Client: The target is an archaeal chemotaxis protein, CheW from Methanomicrobiales: MAASVDVVEFQLGEEHYALDIQIAREIVEMMPITPLPRAPRYLAGIINLRGEITNIIDLRNLLGLPESDGMEGQKIVVLMPDAAGGSNIGIIVDDVHSVIQVREEDIERINEGITSSISSYVKGIIKIGCEGDEKAKTLIIWLDVQKVINDLGNYQNAP
The starting binder is a nanobody, numbered sequentially along its chain: QVQLQESGGGLVQPGGSLRLSCAASGFIDSIRMMRWYRQAPGEEREFVAFIFLRGGSTNYADSVKGRFTISRDNGKNTLYLQMNSLKPEDTAVYFCVALDESGRDSWGQGTQVTVSS

Computed backbone of the complex, before any changes:
Amino acid sequence: MAASVDVVEFQLGEEHYALDIQIAREIVEMMPITPLPRAPRYLAGIINLRGEITNIIDLRNLLGLPESDGMEGQKIVVLMPDAAGGSNIGIIVDDVHSVIQVREEDIERINEGITSSISSYVKGIIKIGCEGDEKAKTLIIWLDVQKVINDLGNYQNAP
Amino acid sequence: QVQLQESGGGLVQPGGSLRLSCAASGFIDSIRMMRWYRQAPGEEREFVAFIFLRGGSTNYADSVKGRFTISRDNGKNTLYLQMNSLKPEDTAVYFCVALDESGRDSWGQGTQVTVSS
């Protein structure tokens, strides 16, 4: 029997994503973000979270998704420092839904042939059924948030 | 180094209510998230609810949303699961789980909830 892992389901635009529960430190409601001068577009700015300065990443911008038409209901998922290279990082998501137990039979792996650059950030596609209705099944993009954040560090340090 | 002990399980009629408790001891200041899972005989363990201790964000599995409430009593280091409108499908062993700052889960021993006429 293959091992299973729990993931937190969240939403960006019309699509459903997931990240490993182990990398989430806390989830907070959206709050005013202080912009930083000359920051990359994917860096929304910083917040003061109970005395800790936390860098806020606009995940929609980073992934090249359409901009949000509003801020209502958005959340910030604050990452574990270990998952963020020792930094205090939060990511903006449009909503947080549930925790899903992922088993190997629920996963469809993405081949390199069609979406090779995107597939490097995707652990797989999760297909979860709702009470036996095949049309109600949700496709969830299991995102490798650690790799996304690590590549940001490498980009900033590249000559 | 976190120890968890569940209580409050039992036999209840459909439509009834139960309140589960999970007492945490040991190095409890390291806990950042707590969860309830359940497991019926012959089935895989199922997520029920979570609460992040900083900020207090909660969420629930769809099957229990609107009927179950997760909460915490800071003064007693106790996690609760208030279960209302119970159904036979809620019959399971319920487990309390704590996730610490190092990413380690600590599990309780579980408490049996049985919903039947």
């Amino acid at each position: 029997m293959a091992a299973s892992v729990d993931v937190v389901e969240f939403q960006l635009g019309e699509e459903h994503y997931a990240l490993d529960i182990q990398i989430a430190r806390e989830i907070v409601e959206m709050m005013p973000i202080t912009p930083l001068p000359r920051a990359p577009r994917y860096l929304a700015g910083i917040i003061n979270l109970r005395g800790e300065i936390t860098n806020i990443i606009d995940l929609r911008n980073l992934l090249g998704l359409p901009e949000s038409d509003g801020m209502e209901g958005q959340k910030i998922v604050v990452l574990m420092p270990d998952a963020a290279g020792g930094s205090n990082i939060g990511i903006i998501v449009d909503d947080v839904h549930s925790v899903i137990q992922v088993r190997e039979e629920d996963i469809e792996r993405i081949n390199e042939g069609i979406t090779s650059s995107i597939s490097s950030y995707v652990k797989g596609i999760i297909k979860i059924g709702c009470e036996g209705d095949e049309k109600a099944k949700t496709l969830i993009i299991w995102l490798d948030v650690q790799k996304v954040i690590n590549d940001l560090g490498n980009y900033q340090n590249a000559p | 180094q976190v120890q968890l002990q569940e209580s409050g399980g039992g036999l209840v009629q459909p439509g009834g209510s139960l309140r589960l408790s999970c007492a945490a001891s040991g190095f409890i200041d390291s806990i950042r998230m707590m969860r309830w899972y359940r497991q019926a005989p012959g089935e895989e363990r199922e997520f029920v609810a979570f609460i992040f201790l900083r900020g207090g964000s909660t969420n629930y599995a769809d099957s229990v949303k609107g009927r179950f409430t997760i909460s915490r009593d800071n003064g007693k280091n106790t996690l609760y699961l208030q279960m209302n409108s119970l159904k036979p499908e809620d019959t399971a062993v319920y487990f309390c789980v704590a996730l610490d700052e190092s990413g380690r889960d600590s599990w309780g021993q579980g408490t049996q909830v049985t919903v039947s006429s």
Where does it sit?

Consultant: Every structure and binding verdict here comes from computation, not experiment. The binder's CDR1 lies against target Ile21, Gln22, Ala24 and Met80. CDR2 covers the target's Ala24 to Ile27 stretch and reaches Arg50 and the strand from Val96 to Val99. Framework residues meet target Asp6 and Val99, while CDR3 makes little contact.

Client: Would the binder bind better or worse after F52P and R54I?

Consultant: Far worse, by prediction. Binder Phe52 rests on target Ala24 through Ile27, and Arg54 sits near the like charges of target Arg25 and Arg50. Isoleucine could ease that repulsion, but proline removes a broad ring and constrains the backbone. No reliable pose emerges, so the cause is uncertain.

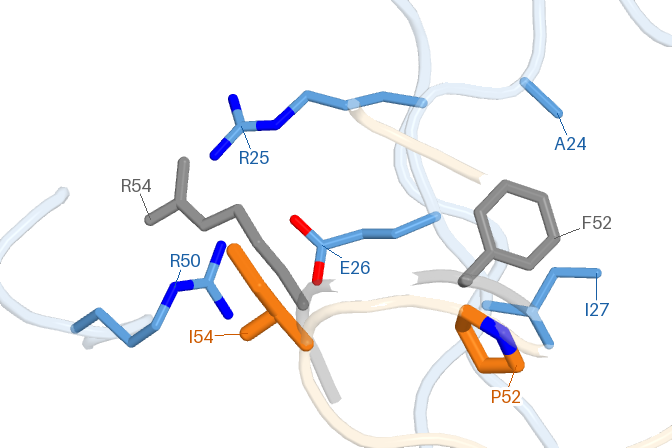
F52P and R54I by target Ala24 to Ile27 and Arg50, with old side chains gray, new ones orange and target residues blue. In every panel, a dashed line is a polar contact in that particular model; the text goes by what most predictions agree on, which may be fewer bonds.

Client: Would F52P with L99M make a stronger or weaker candidate?

Consultant: Much weaker, it seems, with no dependable model of the complex. Binder Leu99 only grazes target Ile21, so I suspect the recurring proline, although it is never tried alone.

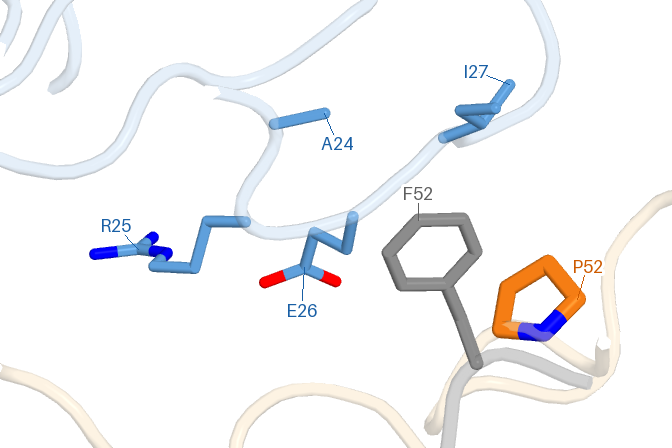
F52P beside target Ala24 to Ile27.

Client: What do F52V and D105E do to the strength of the complex?

Consultant: They are predicted to weaken it greatly. Binder Asp105 has no lasting target contact, and valine may be too short to cover the strand as Phe52 does. The variant's placement is too uncertain to confirm that.

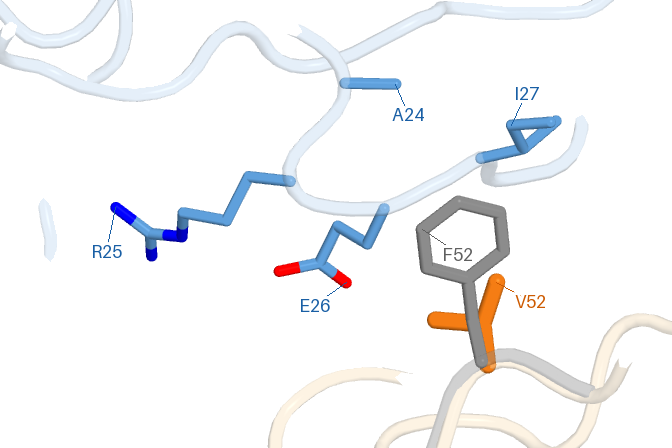
F52V laid onto the earlier pose, by target Ala24 to Ile27.

Client: True or false: R32F with E101G would favor binding.

Consultant: False; the prediction strongly disfavors it and finds no convincing pose. Binder Arg32 hydrogen-bonds to the backbone of target Gln22 and Ala24, which a phenylalanine side chain cannot do. Binder Glu101 only brushes target Met80, but glycine there could loosen CDR3.

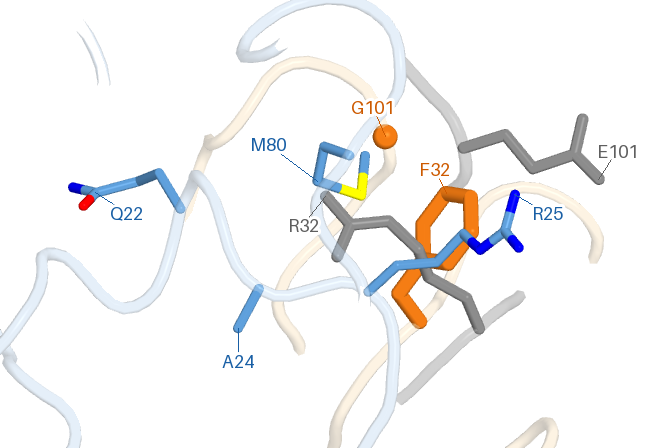
R32F and E101G near target Gln22, Ala24, Arg25 and Met80.

Client: Is binding better or worse after R32H and F52I?

Consultant: Far worse in the model, which cannot place this variant securely. Histidine lacks Arg32's reach toward the target backbone, and isoleucine replaces Phe52's flat ring with a shape that branches near the main chain. Either could matter.

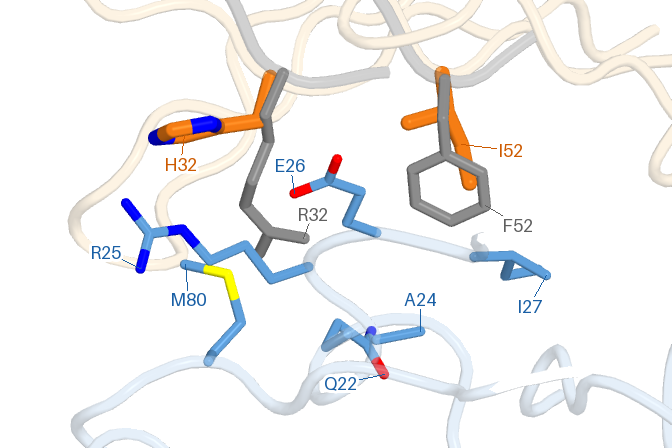
R32H and F52I by target Gln22, Ala24 to Ile27 and Met80.

Client: Do M33Y and R35F give a stronger or weaker candidate?

Consultant: A much weaker one is predicted. Binder Met33 and Arg35 both lean on target Ile21 with flexible chains. Rigid rings might crowd that spot, though there is no trustworthy pose to show it.

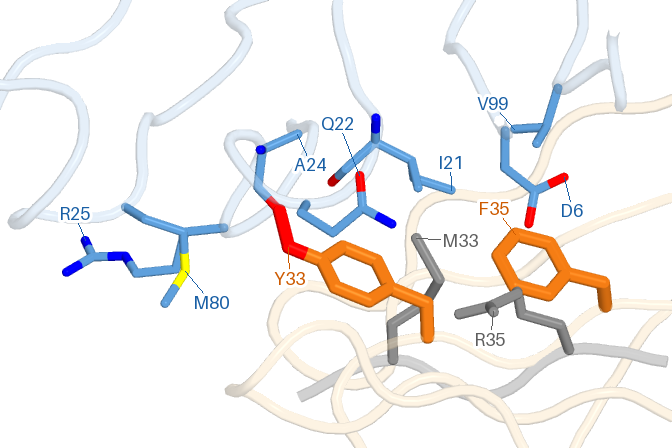
M33Y and R35F around target Ile21, Asp6 and Val99.

Client: How do R35P and D105S affect the complex?

Consultant: They are expected to weaken it severely, leaving its geometry unresolved. Binder Asp105 lies largely clear of the target. Proline at 35 removes the long chain touching target Ile21, and its missing backbone NH may disturb the nanobody's fold.

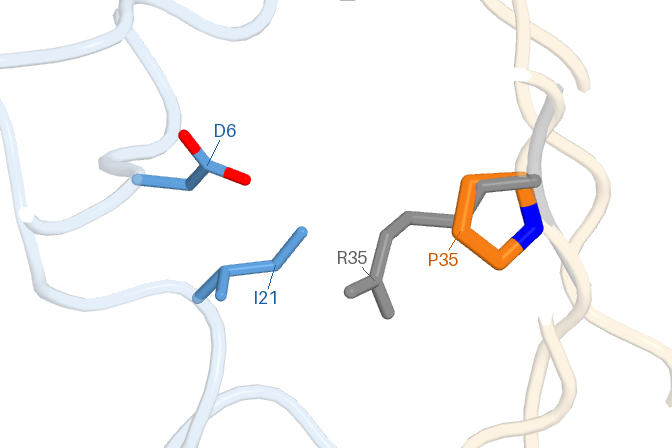
R35P laid onto the earlier pose, near target Asp6 and Ile21.

Client: True or false: G55K with L99F would favor binding.

Consultant: False; predicted binding falls sharply, with no credible pose. Binder Gly55 just skims target Glu26 and Arg50, and Leu99 skims Ile21. Added bulk, or another positive charge near Arg50, may hurt, but such faint contacts don't explain the result.

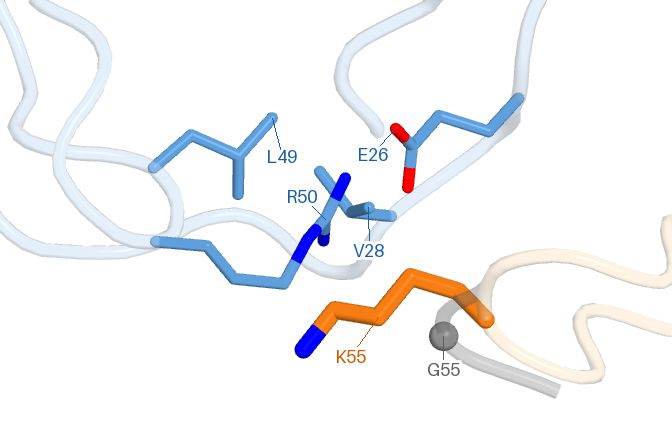
G55K near target Glu26, Val28, Leu49 and Arg50.

Client: Would it bind better or worse after R32K and F52Y?

Consultant: Worse, the prediction says, and the pose is unreliable. Lysine keeps binder Arg32's charge but lacks its forked hydrogen-bonding group. Tyrosine keeps Phe52's ring but adds a hydroxyl that the target strand may not accommodate.

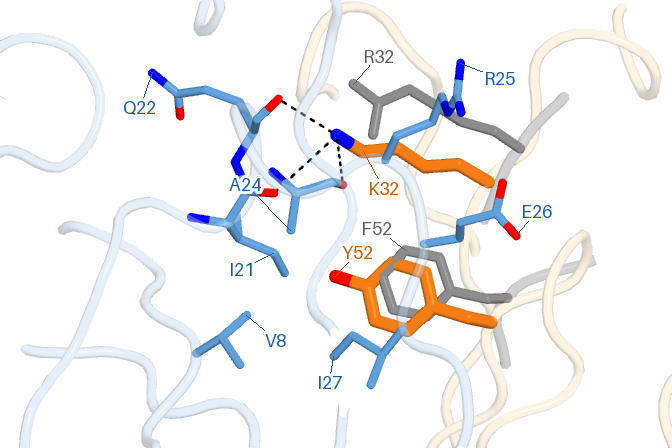
R32K and F52Y by target Ile21, Gln22 and Ala24 to Ile27.

Client: Is R32K with G103L a stronger or weaker candidate?

Consultant: Much weaker, as computed, with no settled pose. Lysine may again miss Arg32's backbone bonds, while leucine puts a greasy side chain where binder Gly103 hardly meets target Gln22. The starting nanobody remains the best design so far.

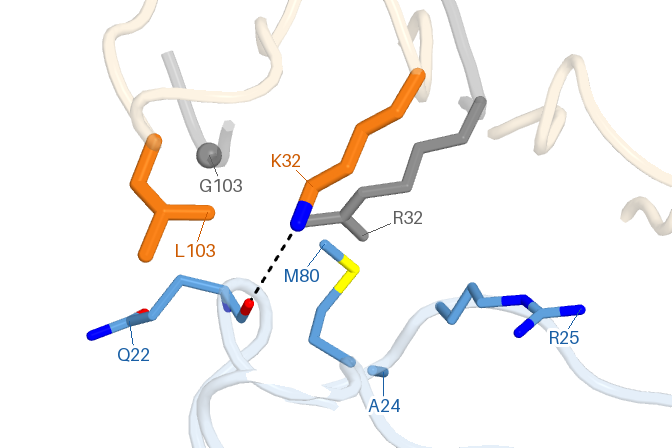
R32K and G103L near target Gln22, Ala24, Arg25 and Met80.

Client: What do R32T and G103R do to the strength of the complex?

Consultant: They strengthen it greatly in the prediction, and both carry forward. Binder Thr32 gives up the backbone bonds but still touches target Met80. Binder Arg103 lies along target Gln22, Ile23 and Met80, forms a salt bridge with Asp82 and hydrogen-bonds to Gln146. A long chain with a charged tip plausibly suits this mixed surface in a way leucine cannot.

The pose also shifts. Binder Leu99 reaches target Gln22 and Met80, binder Arg54 leaves target Arg50 to pair with Glu52, and binder Asn59 loses its bond to target Val96. Neither change can take sole credit, but Arg32 is evidently dispensable in this combination.

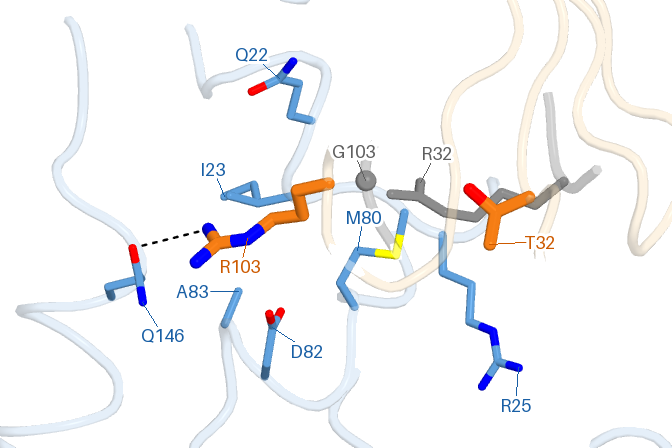
R32T and G103R among target Gln22, Ile23, Met80, Asp82 and Gln146.

Client: True or false: relative to the best design so far, R54K with S57Y would favor binding.

Consultant: True, by prediction, so both stay. Binder Ser57 now scarcely reaches target Ile27, whereas tyrosine lies against Ile27, Lys75 and Val96. Binder Lys54 touches target Arg50 but loses the salt bridge to Glu52 and remains near the positive Arg25. The ring's added packing seems the likelier source of the gain.

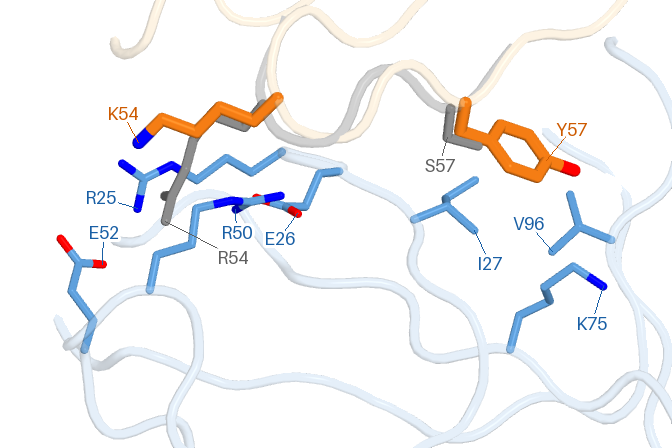
R54K and S57Y by target Arg25, Ile27, Arg50, Glu52, Lys75 and Val96.

Client: Would it bind better or worse after F52L and L99Q?

Consultant: Better, the model says, and both are kept. Binder Leu52 covers the same target stretch as phenylalanine, Ala24 to Ile27, so a ring appears unnecessary. Binder Gln99 gives up leucine's contact with target Met80, but its amide hydrogen-bonds to the Gln22 backbone, perhaps replacing what Arg32 once supplied. Elsewhere, binder Phe47 trades side-chain packing on target Gln101 for Asp6 and Ile21, and binder Arg103 slips off target Ile23.

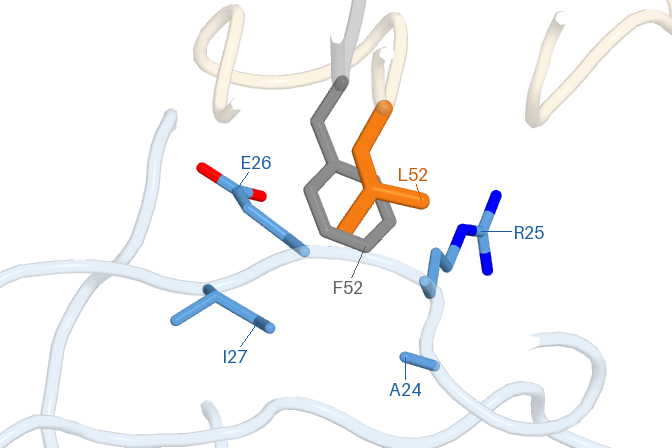
F52L against target Ala24 to Ile27.

Client: Do L52P and Y57M make a stronger or weaker candidate?

Consultant: Much weaker, as modelled. Of the target stretch that binder Leu52 covers, Pro52 touches only Glu26. Binder Met57 meets target Ile27 and Lys75 and makes a main-chain bond to Ile27, and Lys54 gains polar contacts. However, binder Met33 loses target Ile21, and Phe47 loses Asp6 and its backbone bond to Gln101. The lost coverage probably outweighs the new bonds, consistent with the earlier prolines at 52.

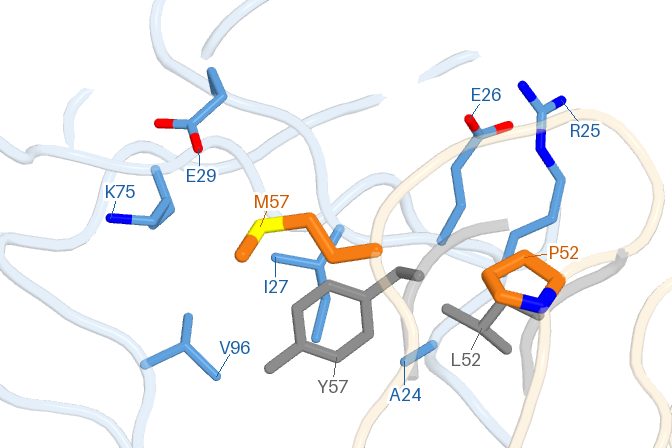
L52P and Y57M by target Ala24 to Ile27, Lys75 and Val96.

Client: What do L52M and G55Y do to the complex?

Consultant: They weaken it, by prediction. Binder Met52 keeps leucine's partners, and Tyr55 turns glycine's glancing contact into packing on target Glu26, Val28 and Arg50. Yet binder Phe47 comes away from target Asp6 and Ile21. Bulk at 55 may unsettle the fit, or methionine may pay for its flexibility; the contacts don't decide it.

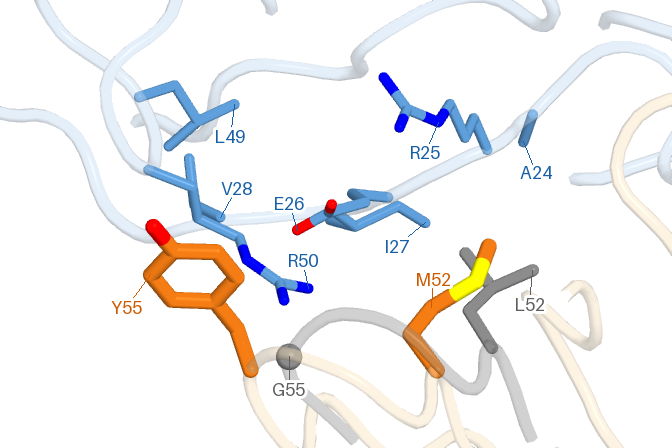
L52M and G55Y near target Ala24 to Val28 and Arg50.

Client: True or false: Y57W with S102Y would favor binding.

Consultant: False; it is predicted to disfavor binding. Binder Tyr57 by now rests only on target Ile27, and tryptophan adds Val96. Binder Tyr102, like serine, merely grazes target Asp82. Meanwhile, binder Tyr60 loses its main-chain bond with target Val99, and Phe47 loses Ile21. Larger rings may disturb more than they add.

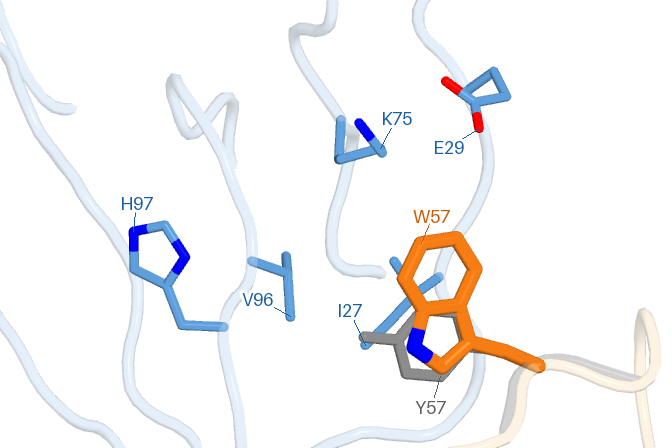
Y57W near target Ile27, Lys75, Val96 and His97.

Client: Is binding better or worse after F50T and E101N?

Consultant: Far worse in the prediction, with no reliable pose. Binder Phe50 spans the hydrophobic target residues Ile21 and Val99, which small, polar threonine is unlikely to cover. Binder Glu101 now forms a salt bridge with target Arg25, which neutral asparagine cannot keep. Either loss could be responsible.

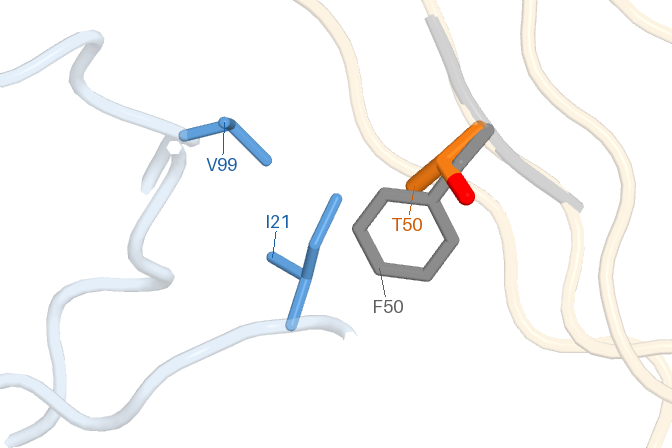
F50T laid onto the earlier pose, by target Ile21 and Val99.

Client: Which design is best overall?

Consultant: The one carrying R32T, F52L, R54K, S57Y, L99Q and G103R. It has a confidently modelled interface and is predicted to bind far better than the start: QVQLQESGGGLVQPGGSLRLSCAASGFIDSITMMRWYRQAPGEEREFVAFILLKGGYTNYADSVKGRFTISRDNGKNTLYLQMNSLKPEDTAVYFCVAQDESRRDSWGQGTQVTVSS

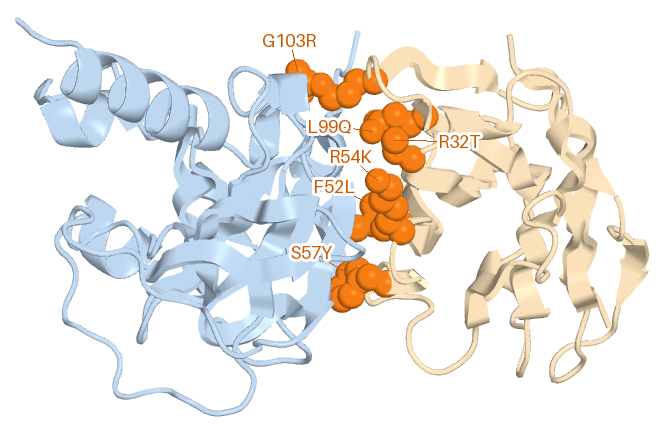
The whole final complex, with the target pale blue, the binder pale orange and side chains that differ from the start as orange spheres.

Client: So what does this target want from a binder?

Consultant: The predictions favor hydrophobic cover with well-matched polar partners around it. Binder Met33, Phe47 and Phe50 gather on target Ile21, and the phenylalanines also cover Val99. Leu52 lies along target Ala24 to Ile27, with Tyr57 on Ile27. Binder Asn59, Tyr60, Asp62 and Lys65 hydrogen-bond along target His97 to Val99, and Tyr37 bonds to Asp6.

In CDR3, they favor a hydrogen-bond donor at binder position 99 for the target's Gln22 backbone, an acid at 101 for Arg25, and arginine at 103 for Asp82, with a small threonine at 32 in CDR1 against Met80.

They disfavor designs with proline at binder 35 or 52, valine or isoleucine at 52, rings at 33 and 35, bulk at 55, or threonine at 50. Because every change comes paired with another, these are inferences about combinations. Above all, the predictions suggest avoiding new contacts that come at the cost of the packing around target Ile21.